The target was an ArsC family transcriptional regulator from Eubacteriales.

Target sequence: MNIMIYQYKKNFEVQKAQRFLKERRIAFQVVDMKKHQLGMKELELFAYKGGIKSLIDSSNPKVKEHPISYTSDGDRILSYLSENPEFLKTPIIRMGRRIIIGFDEETLTEWISKKEESK

Starting minibinder: MSKRQRAQTIRRIVRRGKARGLSRLEIMKEFFQWIDDNGIEDEDLYLRYFLAFLYNEDPAAAEALIAAVAD

Here is the predicted structure of the unmutated complex.
């Protein structure tokens, strides 16, 4: 099981995700988006099921002041998110093609339970 | 199916999708459908090939990767 947690700041949601995995002794890697700029490829993968707009943290005041809040062109949105990782909802939790935007305990539990069922 | 054959199939998925006017996300759905249909176990390897072809980042590097994994 190769789980990655993408984060910008260690906020409460990020801390909950890490604690959830640590308590269950599940290994994960942290990607610090302040040090590692995400490109269009990673961002589009994150958007695979929920769409590009689902990645945007609309509660962030800086997002409301930025052209991203009224841009409809997907490639421009992806470029803005690559250049401004603080606009992303965090954490982003990835296991292969499986993506969780934010902390979703029920979905993450399902990922872990299915692995244990296969032995 | 060989690693080379799988890489060539992925390239065809991308080329056909672009020729049909599909978005990159629509092409990605077809790629994952192909993964599921064929029981591909090493998804991360082939996802890397797929993204390289999809974005045309380095066609020579993508071709070299195909050559390196050929049987």
């Amino acid at each position: 099981m190769n789980i990655m947690i993408y984060q910008y700041k260690k906020n409460f949601e990020v801390q909950k995700a890490q604690r959830f995995l640590k308590e269950r002794r599940i290994a994960f890697q942290v990607v610090d988006m302040k040090k590692h700029q995400l490109g269009m490829k990673e961002l589009e993968l994150f958007a695979y099921k929920g769409g590009i707009k689902s990645l945007i943290d609309s509660s962030n005041p800086k997002v409301k002041e930025h052209p991203i809040s009224y841009t409809s062109d997907g490639d421009r949105i992806l470029s803005y998110l690559s250049e401004n990782p603080e606009f992303l909802k965090t954490p982003i939790i990835r296991m292969g093609r499986r993506i969780i935007i934010g902390f979703d305990e029920e979905t993450l539990t399902e990922w872990i339970s299915k692995k244990e069922e296969s032995k | 199916m060989s690693k080379r054959q799988r890489a060539q199939t992925i390239r065809r998925i991308v080329r056909r999708g672009k020729a049909r006017g599909l978005s990159r996300l629509e092409i990605m759905k077809e790629f994952f459908q192909w993964i599921d249909d064929n029981g591909i176990e090493d998804e991360d390897l082939y996802l890397r090939y797929f993204l390289a072809f999809l974005y045309n980042e380095d066609p020579a590097a993508a071709e070299a990767l195909i050559a390196a994994v050929a049987d």

Every structure and binding outcome below came from computation rather than experiment.

The first candidate combined L25I's neighbourly change of shape, L25->I in binder helix 2, with E43->N in helix 3, and the pair greatly improved predicted binding. The starting design had no reliable docking position, whereas I25 now sat against target E44, Y48 and I52. Binder N43 made no lasting contact. The branched isoleucine plausibly fitted that patch, though this candidate could not separate the two swaps. Both were carried forward in the running best.

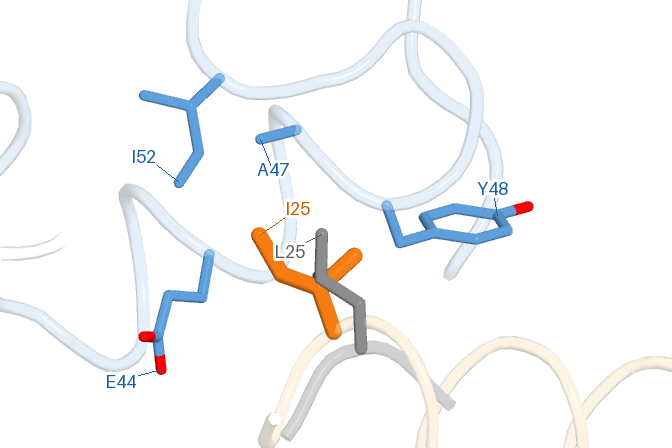
L25->I is shown with the old side chain in gray, the new one in orange, and target E44, A47, Y48 and I52 in blue. Only one of the repeated predictions is pictured each time, with dashes for its possible hydrogen bonds; the text follows the consensus of the predictions, so the two can differ.

A candidate carrying F32->W in helix 2 was predicted to underperform the running best by a wide margin. Binder F32 had nestled against target L45, Y48 and R97, and with tryptophan the binder could no longer be placed with confidence. Both residues are aromatic, so the larger double ring was probably a poor fit for the space. F32 stayed.

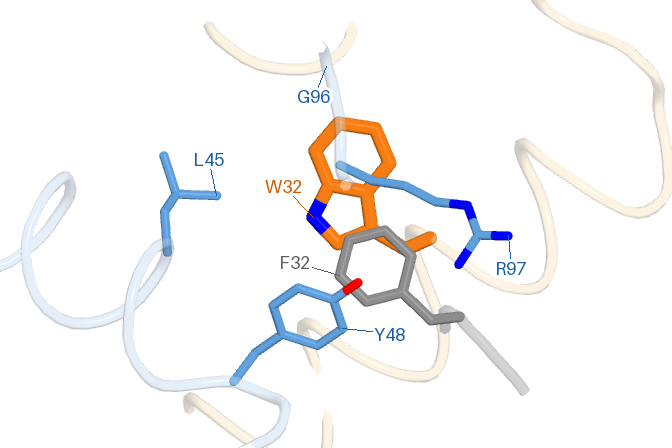
F32->W is shown with target L45, Y48, G96 and R97.

The computed outcome of R24->K in helix 2 was a large loss of binding. Binder R24 had rested against target E44 and formed a salt bridge with it. Lysine kept the contact and the positive charge but lost the bridge, which suggested that the geometry of the polar group mattered more than charge alone. The swap was dropped.

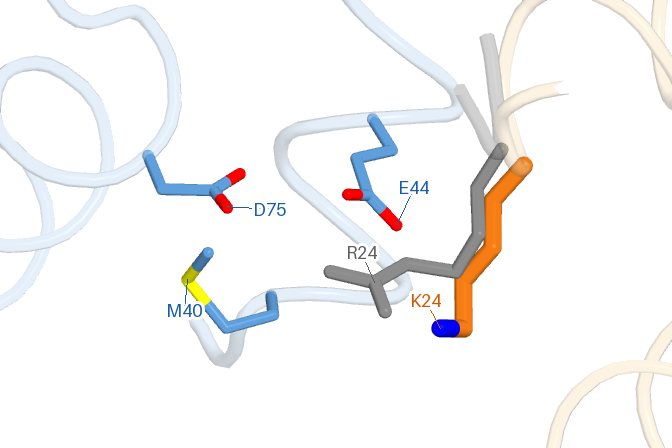
R24->K is shown with target M40, E44 and D75.

Against the target, the R20->Q candidate was predicted to perform on par with the running best. Neither arginine nor glutamine at this helix 1 position kept in touch with the target, which likely explained why removing the charge mattered so little. R20 was retained.

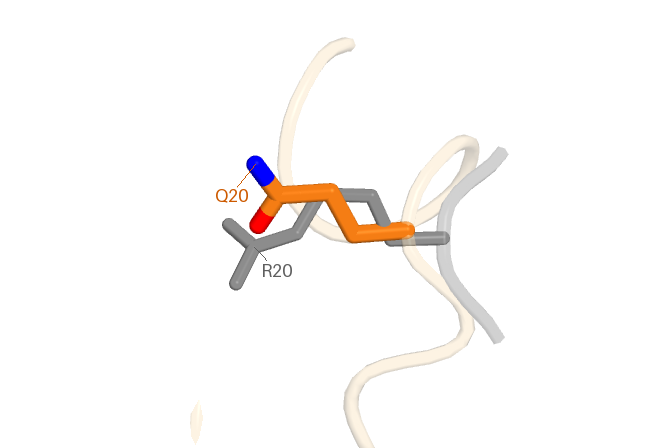
R20->Q is shown with no target residue near enough to draw.

With K29->D in helix 2, modelled recognition of the target was poorer than in the running best. Binder K29 had leaned on target Y48, and aspartate kept that contact while adding a hydrogen bond. Binder R24 also gained a salt bridge to target D75, and binder Y55 gained packing against target E44. However, binder I25 lost its packing with target E44 and I52, as did binder M28 with target L45. Those losses apparently outweighed the gains, and K29 stayed.

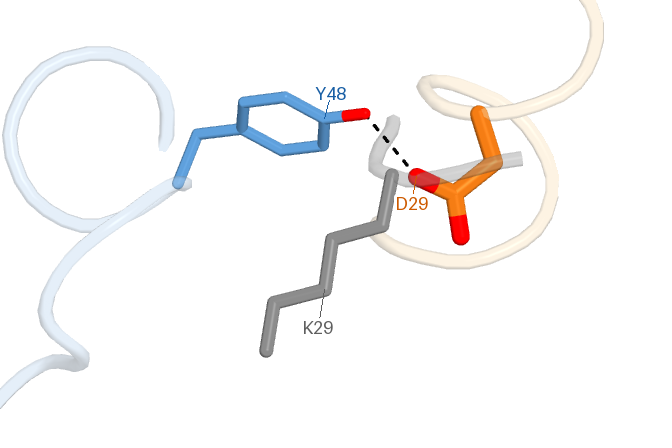
K29->D is shown with target Y48.

From what the model said, combining I25->A, I35->V and D42->E likely diminished binding severely. Binder I25 had touched target E44, Y48 and I52, binder I35 in helix 2 had grazed target R97, and binder D42 in a loop had formed a salt bridge with target R98. The candidate had no dependable bound arrangement. Trimming isoleucine to a methyl group was a reasonable suspect, but the other swaps could have contributed. None was kept.

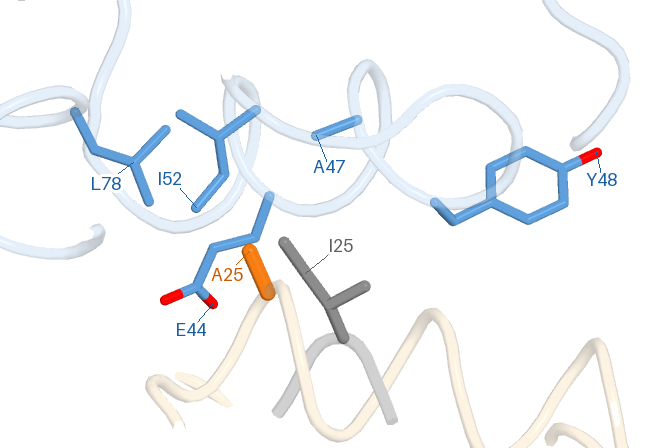
I25->A is shown with target E44, A47, Y48, I52 and L78.

What I25->K did to predicted binding, relative to the running best, was reduce it sharply. The isoleucine's contacts with target E44, Y48 and I52 gave way to an uncertain placement of the whole binder. Although lysine could in principle pair with the glutamate, this patch seemed to need a compact hydrocarbon more than a flexible, charged chain. I25 stayed.

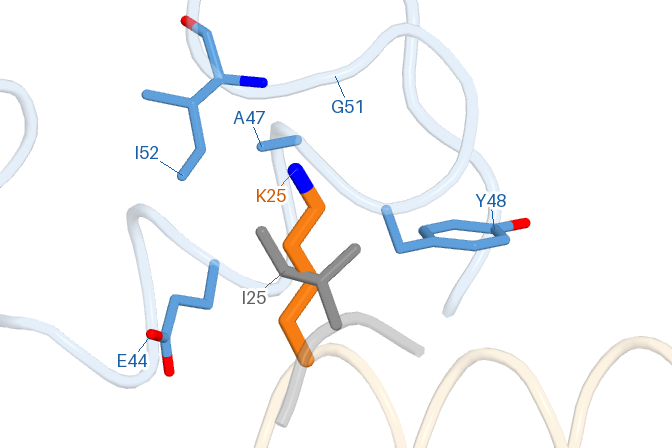
I25->K is overlaid on the earlier design's pose, with target E44, A47, Y48, G51 and I52.

The binder carrying F32->Q fell far short of the running best in computed binding. Where phenylalanine had met target L45, Y48 and R97, glutamine yielded no convincing complex. A polar amide offers little of a ring's flat, nonpolar surface. Together with the tryptophan result, this suggested that the position required both hydrophobicity and a particular size. The swap was discarded.

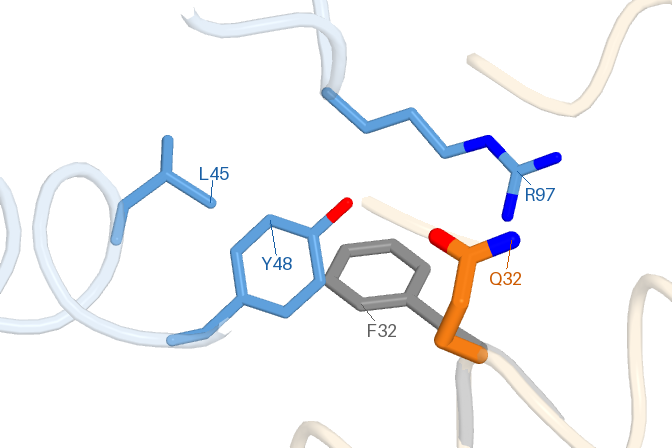
F32->Q is overlaid on the earlier design's pose, with target L45, Y48 and R97.

The outcome of Y55->D in helix 3 was a large predicted loss of binding. Binder Y55 had lain against target M40 and K41 while hydrogen bonding to target E44, and the aspartate candidate found no reliable seat. The short acid presumably gave up the ring's packing and also brought a negative charge near that glutamate. Y55 stayed.

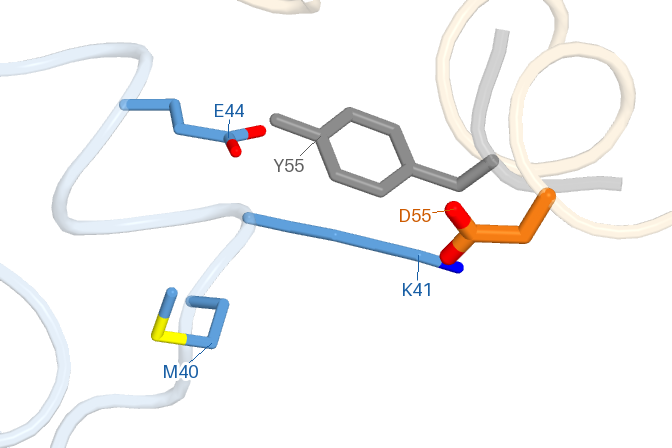
Y55->D is shown with target M40, K41 and E44.

The candidate pairing I25->S with L47->F performed far worse than the running best in the predictions. Binder I25 had covered target E44, Y48 and I52, while binder L47 in helix 3 had pressed against target R97. With one side chain shrunk and the other enlarged, docking became uncertain. Either lost packing or crowding could have been responsible, and neither swap was kept.

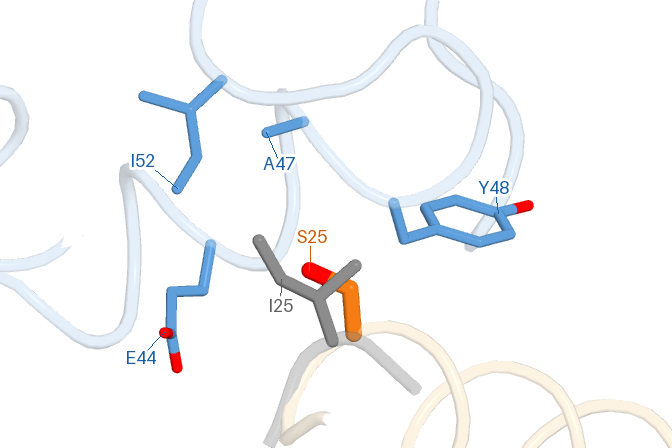
I25->S from the paired swaps is shown with target E44, A47, Y48 and I52.

With I25->S alone, predicted recognition of the target was much poorer than in the running best. Again no trustworthy complex emerged, so serine was enough to do the damage without L47->F. A small polar side chain probably could not replace the isoleucine's packing across target E44, Y48 and I52. The running best was unchanged.

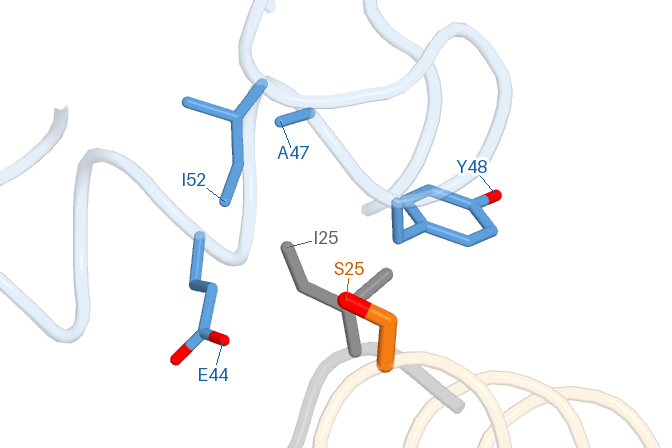
I25->S alone is shown with target E44, A47, Y48 and I52.

According to the model, R24->N together with M28->L likely weakened binding a great deal. Binder R24 had formed a salt bridge with target E44, and binder M28, a turn along helix 2, had spanned target E44, L45 and Y48. The candidate lacked a well-defined position on the target. Branched leucine may have fitted less well than flexible methionine, but this pair did not isolate either swap. Both were set aside.

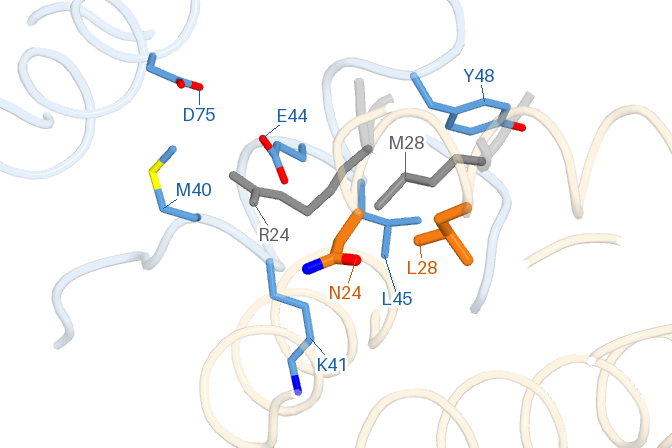
M28->L and R24->N are overlaid on the earlier design's pose, with target M40, K41, E44, L45, Y48 and D75.

What L51->Q in helix 3 did to predicted binding was improve it. Leucine and glutamine both lay against target K41. Elsewhere, binder R24 gained a salt bridge to target D75, while binder D42 lost its bridge to target R98 and binder L47 eased away from target R97. A polar amide may have been a better neighbour for the charged lysine, though the contacts gave no clear explanation. This candidate became the running best.

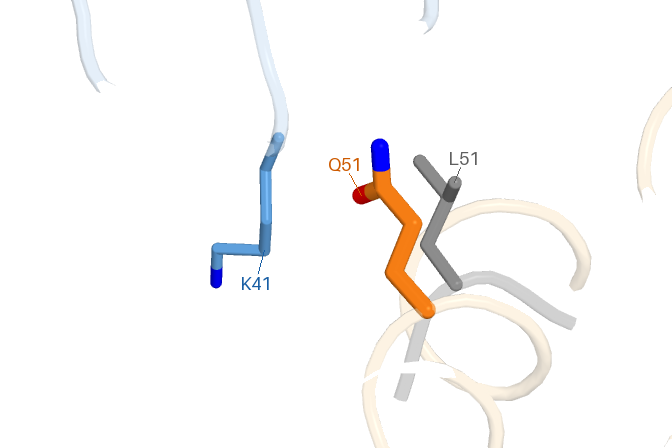
L51->Q is shown with target K41.

The binder carrying N43->E, which restored the starting residue, was predicted to outperform the running best. Asparagine had made no persistent contact, but glutamate lay along target R97 and formed a salt bridge with it. Binder D44 lost its bridge to target R94, apparently a worthwhile trade. The result also pointed to L25->I as the likely source of the first candidate's gain. E43 was carried forward.

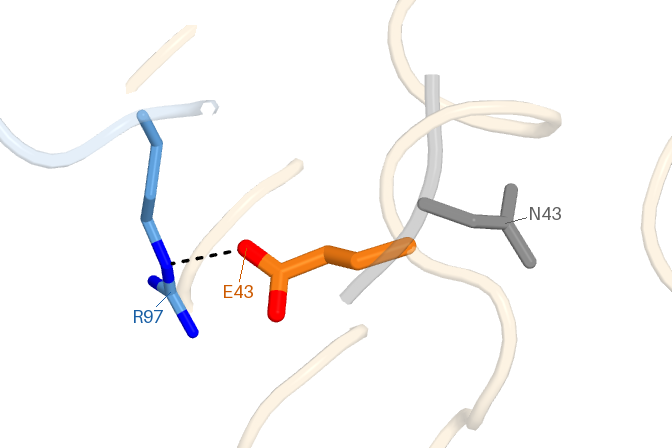
N43->E is shown with target R97.

The outcome of combining R24->N, L65->I and A70->P was a gain in computed binding. Binder R24 had formed salt bridges with target E44 and D75, whereas N24 stayed against E44 and hydrogen bonded to it. Binder positions 65, in helix 4, and 70, in a loop, had no sustained target contact before or after. No single swap could take the credit, but a salt bridge at position 24 was evidently dispensable here, which cast more suspicion on M28->L in the earlier pair. All three swaps entered the running best.

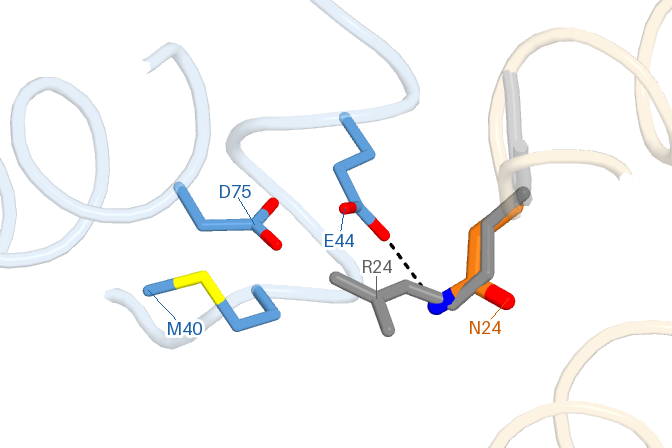
R24->N is shown with target M40, E44 and D75.

Against the target, the L47->W candidate was predicted to perform far worse than the running best. Binder L47 had only brushed target R94, G96 and R97, while tryptophan reached target L45. Further along helix 3, binder Q51 lost its packing with target K41, and binder Y55 traded packing with target M40 for target E44. The bulky ring may have nudged the helix out of its preferred position. L47 stayed.

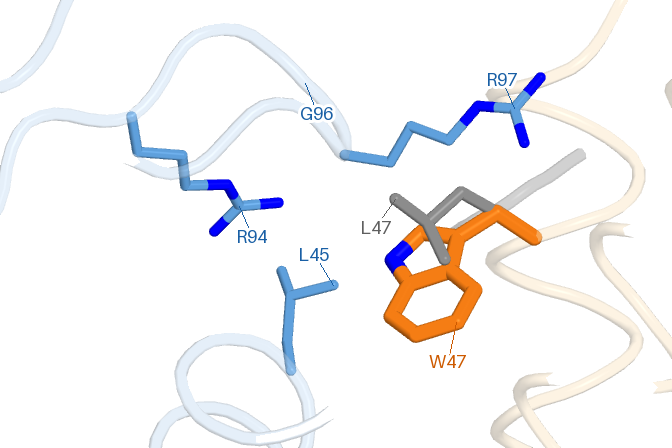
L47->W is shown with target L45, R94, G96 and R97.

In the candidate with D44->N, L47->Q and Y55->V, all in helix 3, modelled recognition was far poorer than in the running best. Binder D44 had lightly touched target G96, and binder L47 had skimmed target R94, G96 and R97. Binder Y55 had done more, resting against target M40 and K41 and hydrogen bonding to the M40 backbone and to target E44. No credible bound arrangement remained. Losing the tyrosine's ring and hydroxyl was the likeliest cause, although it was not isolated here, and none of the swaps was kept.

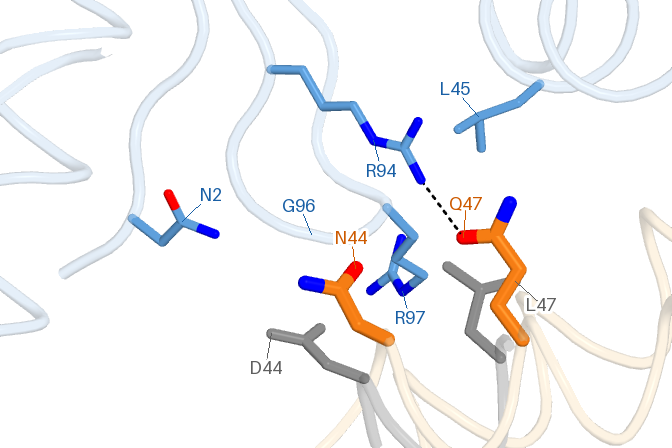
L47->Q and D44->N are shown with target N2, L45, R94, G96 and R97.

The overall best design differed from the start by R24->N, L25->I, L51->Q, L65->I and A70->P. It had a confidently modelled interface and was predicted to bind far better than the starting minibinder.

Final sequence: MSKRQRAQTIRRIVRRGKARGLSNIEIMKEFFQWIDDNGIEDEDLYLRYFQAFLYNEDPAAAEAIIAAVPD

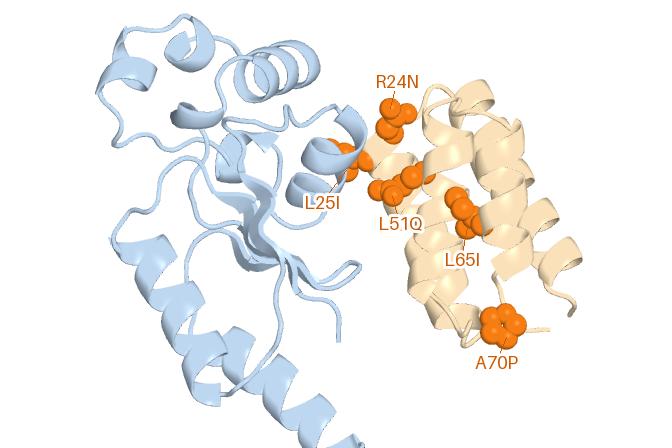
The whole final complex is shown with the target in pale blue, the binder in pale orange, and the side chains that differ from the start as orange spheres.

The predictions favored a closely fitted hydrophobic face on binder helix 2, with I25, M28 and F32 covering the target surface around E44, L45, Y48 and I52, and binder K29 flanking target Y48. Position 25 did best with isoleucine and position 32 with phenylalanine. Methionine looked the safer choice at 28, although it was never changed alone.

Around that core, the predictions favored polar partners for the target's charged residues. Binder N24 hydrogen bonded to target E44, the acidic binder residues D36 and E43 paired with target R97, and binder Q51 and E57 met target K41 through packing and a salt bridge, respectively. Binder Y55 appeared to anchor helix 3 by supplying both an aromatic ring and hydrogen bonds.

The binder changes to avoid, on these predictions, were small polar or charged residues at 25, a larger ring or an amide at 32, lysine at 24, aspartate at 29 or 55, and tryptophan at 47. A new contact tended not to help predicted binding when it cost the existing packing of binder I25, M28 or Y55.